# Antibody Fv mutants against a SnoaL-like protein

The target was a SnoaL-like domain-containing protein from Bacteroidota.

Target sequence: MDSTTTQETLHTIQNYLGALGQRDLEKLLTYFPENVDWLVPGNEEVAPWLGKKSTKKEVKAFFELLWANTEPLGAKIDHILAEDNHAVVTGEFSSRMTKTGKTYESLFSIHFTIENGLIIRYRLLEDSYGLVKALS

Starting Fv, numbered sequentially along each chain: VH: QVQLVQSGAEVKKPGASVKVSCKASGYTFTDSYINWVRQAPGQGLEWMGDIFVEYNFPQYDKKFQGRVTMTRDTSISTAYMELSRLRSDDTAVYYCARVLQEESYFHSFDVWGQGTTVTVSS VL: DIQMTQSPSFLSASVGDRVTITCRASQGTRNRLAWYQQKPEKAPKRLIYAASNLHSGVPSRFSGSGSGTEFTLTISSLQPEDFATYYCQQNRKLPLTFGQGTKLEIK

The predicted pose of the binder on its target:
């Protein structure tokens, strides 16, 4: 276990979370390489921002569609767990769906792999059934 | 003794930005949220947002989204709030306030800074 | 957003009186409600958290009660130092919101 690498991973995640909370898409995208291993599973017909992405341009589109279709109501970060170049962020959030006016509340976990200060692998897990219900 | 000490008063013109600092002492700064609350002259309290210090995660009232930036520097136990594109109705006293992480379910402010008066006038 | 409405907005009372301030929420907040006291040109000071829990060092003449959408702050015997503005604040949902305040003055 390399404590220096773990601290660099933690620093990258903290910076990513800062840009996310600020809704600074330009800054946020600087944490992703041109090619990325990205997955947010769920019903892509109902929520078109979900699914597998492979490029920074596609990651940009994810955030653009997400923020066009949802209004954040709040989030809490429970834990950041980091070891070497891997991290997991856990918590919960609430959003209002623009189309339906319904509230979506979910636990989440985001799994990261970091190399050279960049997120090369990204997995966001959330309540996919709850999302379909809130969007329907 | 737990304290939040804020930077001094500011006078700004419309369109400018202001950055207020809030230095914490007497506790572990990373075990907290720092909230920012403002109060216009003769008015009530208005929550602007907070930052979870340990994880560098800010959240804002939508009213300020796009104009406010909340940051911190853990090496000097200091939080910052920057408000851009100032208008005359941004004239207020700006407070920082602490919520301990262990009490965050009840997200209420047990320690307040002394306040920073920001005056926006042409 | 959850709107918080206090009543009365203004209250005149004598030393020794029992005073009650009411706070109503537009949506249920469970017990996630705090009360603050603010004196002129001073920062607010927390009195009550979790609707009924007294903050350390606050005199026992202050008490809070209620849940859901209706809450009260009671001062059992008003003292000269209690003349201030009082605010409730919900913390069930973001954005955090305050009542408009109740100014308590000496009669």

However plausible they look, the structures and binding effects described here were computed, and none was measured.

## CDR-H2 and the CDR3 loops

Applied to the starting Fv, the first parent, heavy-chain Phe57→Leu was predicted to be highly detrimental to binding. The phenyl ring had lain against target Leu17, Gly21, Ala75 and Ile77, bridging a helix and a strand, and the mutant could not be placed reliably on the target. Leucine probably lacked the breadth to cover this patch.

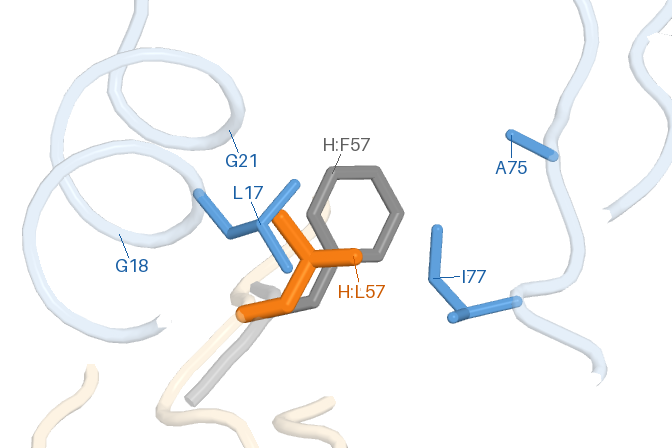
Heavy-chain Phe57→Leu overlaid on the parent's pose, with the old side chain gray, the new one orange, and target Leu17, Gly18, Gly21, Ala75 and Ile77 blue. Each close-up shows one of several predicted models, with close polar atoms joined by dashes; the text goes by what most predictions agree on, which may be fewer bonds.

Incorporating light-chain Leu94→Glu was expected to reduce affinity sharply. Leucine had rested on target Gly74, whereas glutamate yielded no dependable complex. Glycine leaves the strand's backbone exposed, and burying a carboxylate against it would likely be costly.

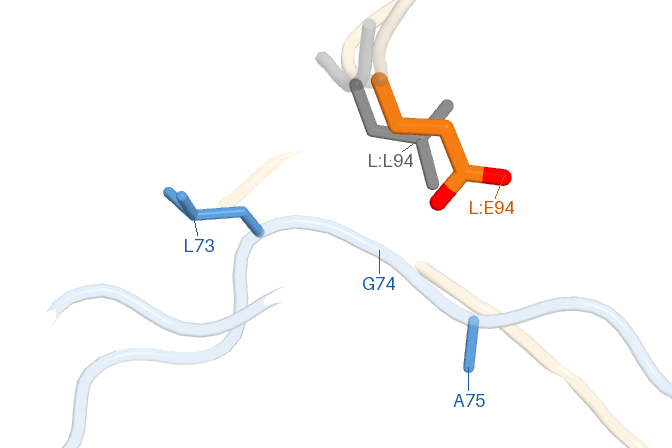
Light-chain Leu94→Glu beside target Leu73, Gly74 and Ala75.

For heavy-chain Asn56→Thr, the computed verdict was strongly unfavorable. Asparagine had touched target Gln14 and hydrogen-bonded to its backbone, while its own backbone bonded to that of target Gly18. The mutant's placement was uncertain, perhaps because the shorter, branched threonine could not reproduce that arrangement.

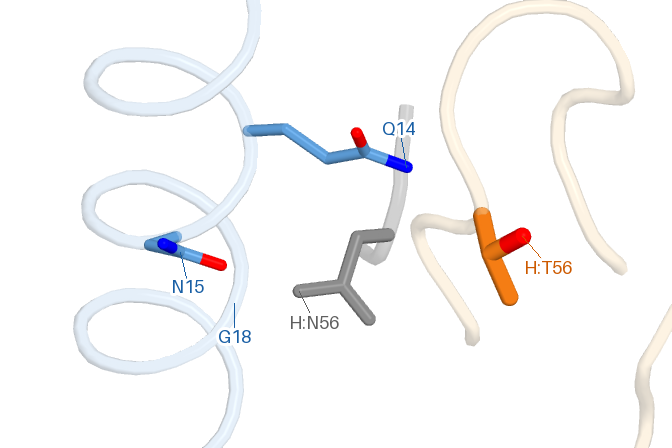
Heavy-chain Asn56→Thr beside target Gln14, Asn15 and Gly18.

Heavy-chain Gln59→Ala was predicted to be very damaging to binding. Glutamine had lain against target Ala75 and hydrogen-bonded to its backbone. A methyl side chain cannot make that bond, which may explain why no convincing binding mode emerged.

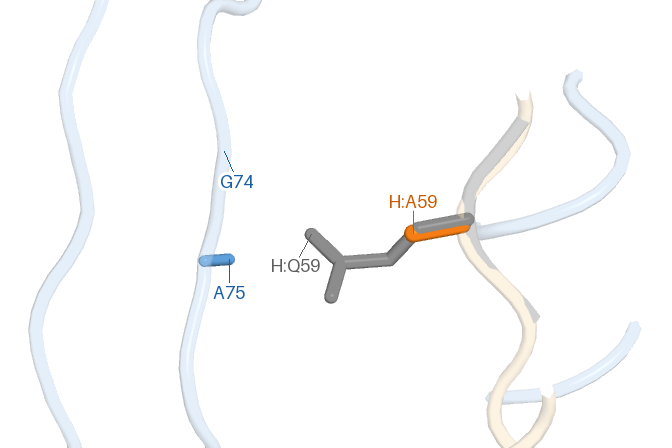
Heavy-chain Gln59→Ala overlaid on the parent's pose, with target Gly74 and Ala75.

Introducing heavy-chain His107→Tyr greatly lowered the modelled affinity. Histidine had made no consistent contact with the target, yet the mutant had no well-defined position. The contacts did not explain this loss.

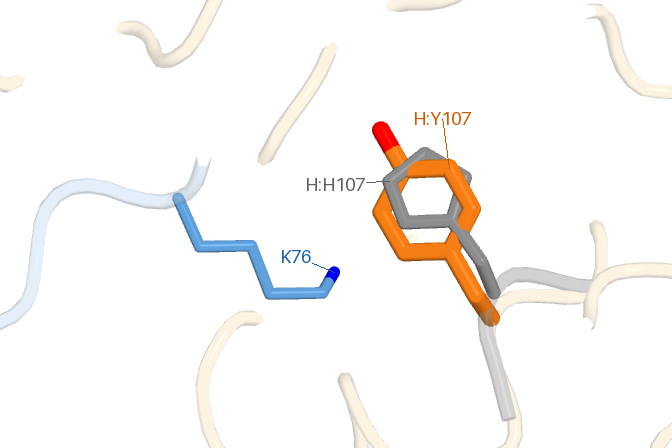
Heavy-chain His107→Tyr overlaid on the parent's pose, with target Lys76.

The prediction for heavy-chain Pro58→His was strongly unfavorable. Proline had nestled against target Gly18 and Gly21, and histidine gave no trustworthy complex. Its rigid imidazole ring may have fitted poorly so close to the helix.

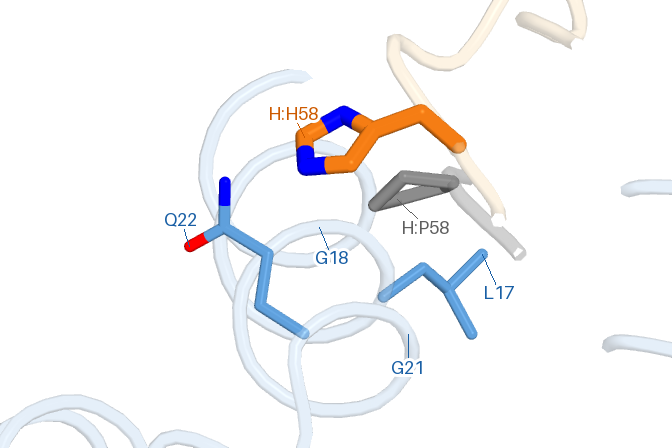
Heavy-chain Pro58→His beside target Leu17, Gly18, Gly21 and Gln22.

Heavy-chain Tyr55→His was predicted to be detrimental, though less so than the preceding mutations. Tyrosine had covered target Ile77, His79 and Ile80. The smaller, more polar histidine presumably did this less well, and the mutant's orientation was unresolved. The starting Fv thus remained the parent.

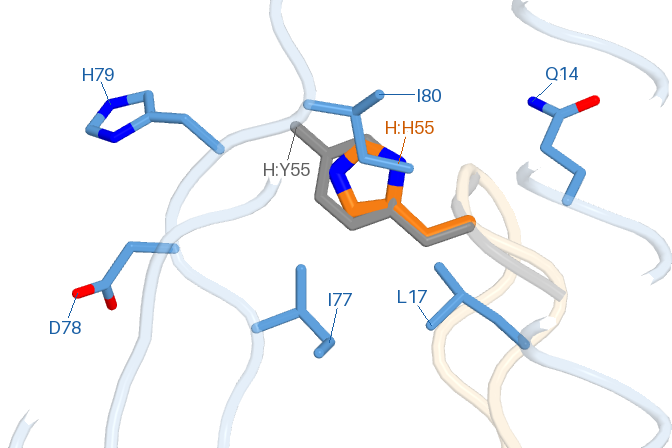
Heavy-chain Tyr55→His with target residues including Ile77, His79 and Ile80.

## The rim at CDR-H3, CDR-H1 and CDR-L3

Incorporating heavy-chain Gln101→Arg was expected to boost affinity, and this mutant became the parent. Glutamine had lacked a steady partner, while arginine hydrogen-bonded to the backbone of target Asp78. Its greater length probably brought a donor within reach of the strand.

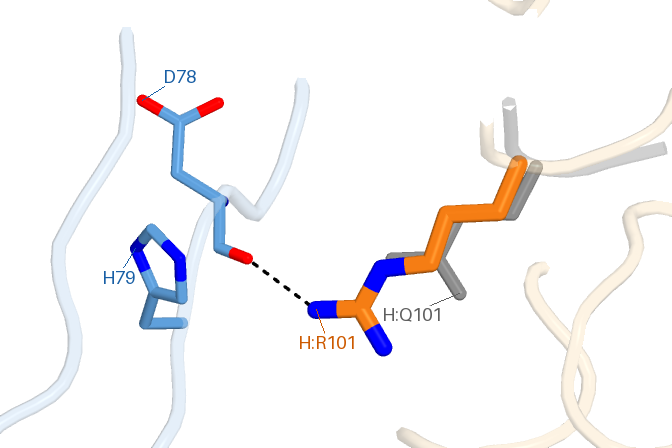
Heavy-chain Gln101→Arg beside target Asp78 and His79.

For heavy-chain Tyr33→Glu, the computed verdict was neutral, and the mutation was not kept. Tyrosine had only grazed target Lys76 and Ile77. Glutamate formed a salt bridge with that lysine, and another appeared between light-chain Arg92 and target Glu105. The cost of stripping water from these charges may have cancelled their attraction.

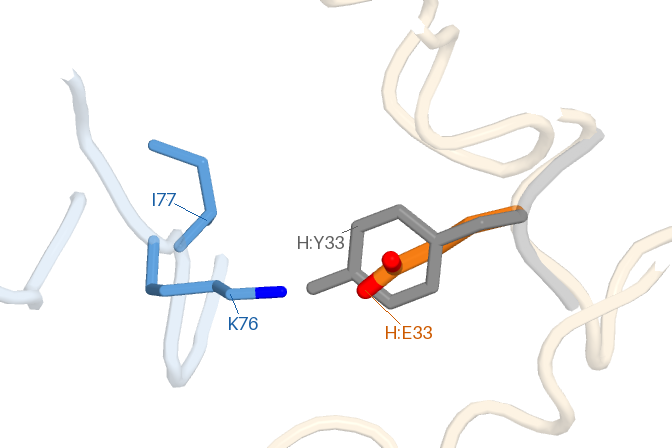
Heavy-chain Tyr33→Glu beside target Lys76 and Ile77.

Applied to the same parent, light-chain Lys93→Leu was predicted to be highly beneficial, and it was carried forward. Lysine had made no lasting contact, whereas leucine settled against target Leu73. Light-chain Arg30 and Arg92 also gained salt bridges with target Glu105, although light-chain Asp1 came near the like-charged target Glu71. The new hydrophobic contact plausibly helped seat the light chain.

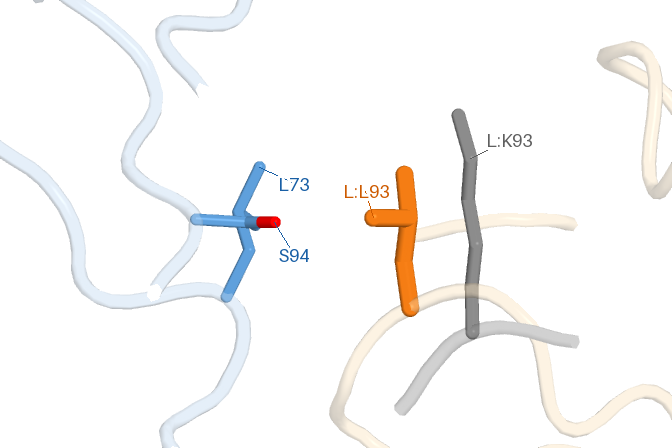
Light-chain Lys93→Leu beside target Leu73 and Ser94.

## CDR-H2 between helix and strand

Introducing heavy-chain Asn56→Ser cut the modelled affinity steeply, so the parent stood. Serine lost asparagine's hydrogen bonds to target Gln14 and Gly18 and merely brushed the glycine. The backbone bond from heavy-chain Glu54 to target Gln14 also disappeared, and a new contact between heavy-chain Ser104 and target Lys76 did not compensate. Like threonine, serine was probably too short to hold the loop against the helix.

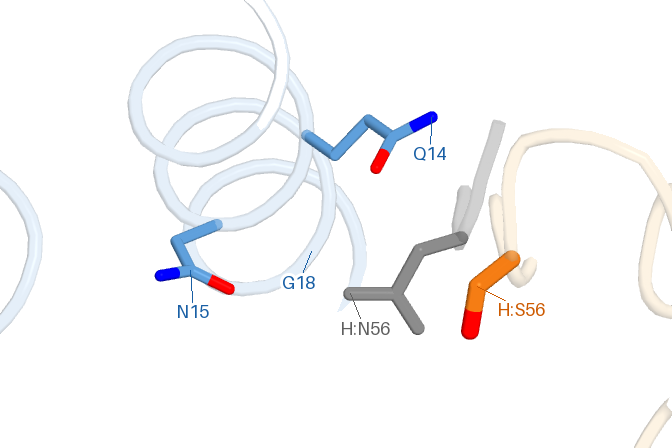
Heavy-chain Asn56→Ser beside target Gln14, Asn15 and Gly18.

The prediction for heavy-chain Phe52→Asp was favorable, making this mutant the parent. Phenylalanine had pressed against target Ile77, which aspartate scarcely reached. Heavy-chain Arg101 moved its hydrogen bond from the backbone of target Asp78 to that of Ile77, and heavy-chain Tyr55 lost one to the backbone of target Ile80. These changes offered no clear reason for the gain.

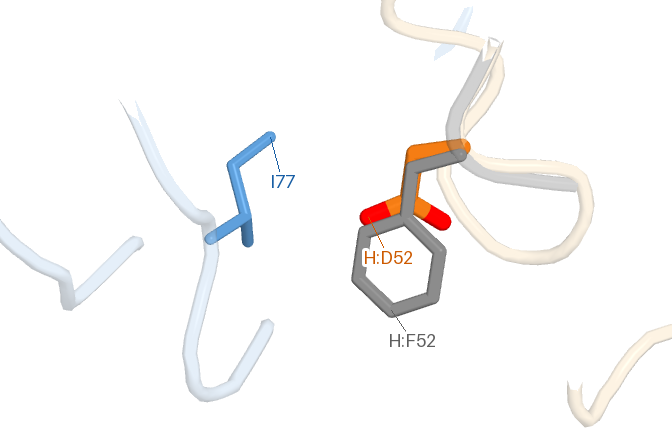
Heavy-chain Phe52→Asp beside target Ile77.

In this parent, heavy-chain Glu54→Leu was predicted to be neutral for binding and was not retained. Both residues hydrogen-bonded to target Gln14 through their own backbone, which likely made the side chain unimportant. Heavy-chain Tyr55 regained its bond to target Ile80 without evident benefit.

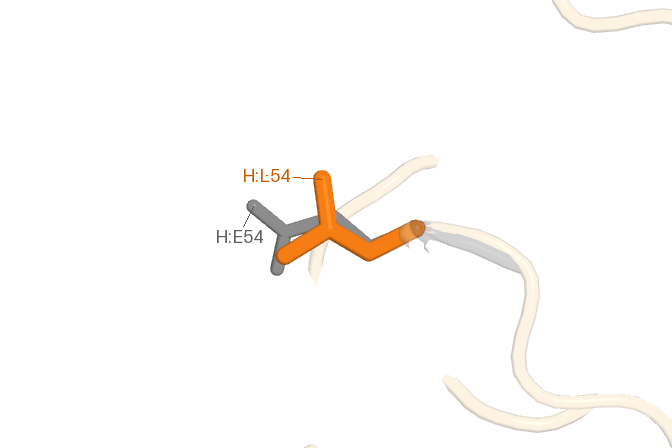
Heavy-chain Glu54→Leu, with no target residue near enough to draw.

Incorporating heavy-chain Gln59→Tyr was expected to weaken binding severely, and the mutant was dropped. Glutamine had fitted against target Gly74 and Ala75, bonding to the latter's backbone, while tyrosine left the complex ill-defined. Together with the alanine mutant, this suggested a need for glutamine's particular reach and amide group.

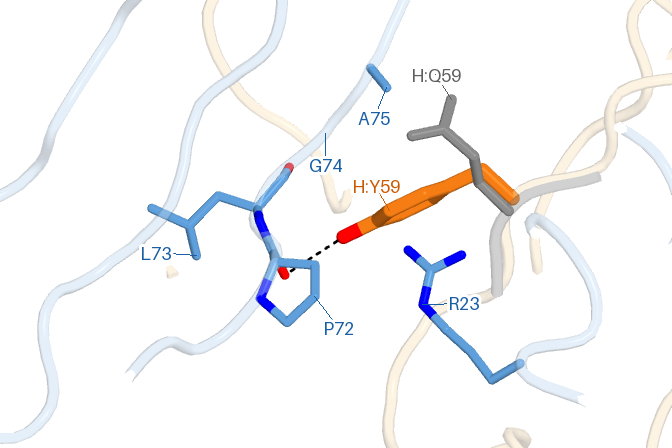
Heavy-chain Gln59→Tyr beside target Arg23, Pro72, Leu73, Gly74 and Ala75.

## Contacts from CDR-L1, CDR-H2 and CDR-H3

For light-chain Arg30→Lys, the computed verdict was neutral, and arginine stayed. Its salt bridge with target Glu105 vanished, and lysine found no regular partner. The bridge seemed dispensable, perhaps because light-chain Arg92 engaged the same glutamate.

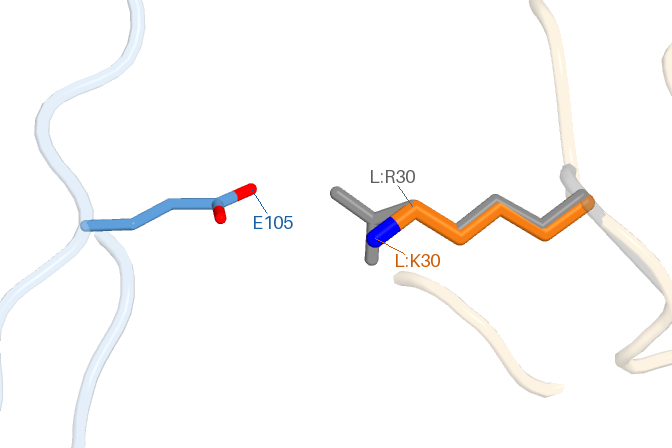
Light-chain Arg30→Lys beside target Glu105.

Heavy-chain Pro58→Lys was predicted to leave binding about the same and was not adopted. Proline's packing against target Gly18 and Gly21 gave way to a hydrogen bond from lysine's backbone to target Gln22. Heavy-chain Tyr55 and Gln65 gained bonds to target Ile80 and Gln22, respectively, while heavy-chain Glu54 and Asn56 let go of target Gln14. These shifts may have balanced, with flexible lysine fitting where histidine had not, although the two mutants had different parents.

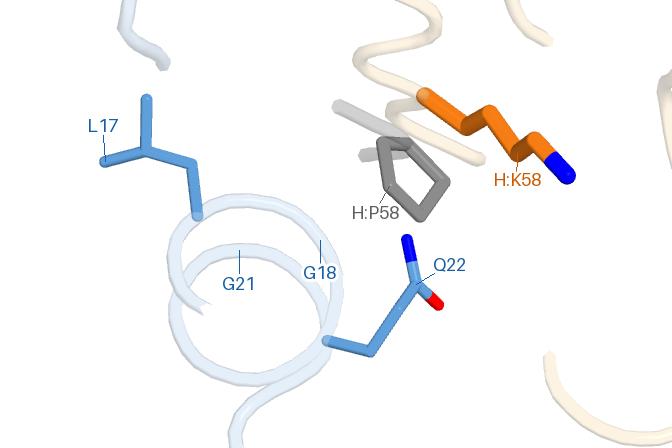
Heavy-chain Pro58→Lys beside target Leu17, Gly18, Gly21 and Gln22.

Introducing heavy-chain His107→Trp did not appreciably alter the modelled affinity, so histidine was kept. In this parent, histidine hydrogen-bonded to target Lys76, and tryptophan leaned on that lysine instead. Heavy-chain Gln59 lost its contact with target Gly74, and heavy-chain Arg101 its bond to target Ile77. Tolerance of so large a ring suggested that bulk alone did not explain the tyrosine result in the starting Fv.

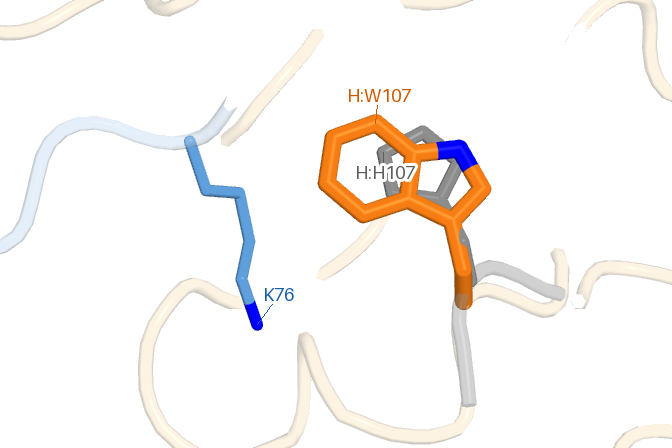
Heavy-chain His107→Trp beside target Lys76.

## The whole interface

The best design combined heavy-chain Phe52→Asp and Gln101→Arg with light-chain Lys93→Leu. It was predicted to bind far better than the starting Fv, and its interface was modelled with confidence.

Final Fv: VH: QVQLVQSGAEVKKPGASVKVSCKASGYTFTDSYINWVRQAPGQGLEWMGDIDVEYNFPQYDKKFQGRVTMTRDTSISTAYMELSRLRSDDTAVYYCARVLREESYFHSFDVWGQGTTVTVSS VL: DIQMTQSPSFLSASVGDRVTITCRASQGTRNRLAWYQQKPEKAPKRLIYAASNLHSGVPSRFSGSGSGTEFTLTISSLQPEDFATYYCQQNRLLPLTFGQGTKLEIK

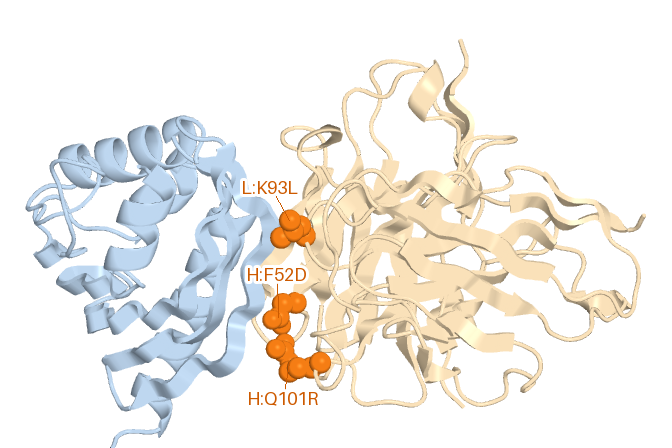
The final complex, with the target pale blue, the Fv pale orange, and side chains that differ from the start as orange spheres.

The predictions favored an interface built around CDR-H2. On the heavy chain, they preferred the large aromatic rings of Tyr55 and Phe57 over the patch around target Ile77, and the amides of Asn56 and Gln59 against the target's backbone. They also favored a long donor, arginine, at heavy-chain position 101 and, for unclear reasons, aspartate over phenylalanine at 52. On the light chain, leucines at 93 and 94 suited target Leu73 and Gly74 better than the charged residues compared with them.

The computed results argued against smaller side chains at heavy-chain positions 55, 56, 57 and 59, histidine at 58, and tyrosine at 59 or 107. Heavy-chain position 54 tolerated leucine, 58 lysine and 107 tryptophan. Adding a salt bridge at heavy-chain position 33 or removing one at light-chain position 30 changed little, so the predictions favored close nonpolar packing and side chains that reach the target's backbone over extra charge pairs at the rim.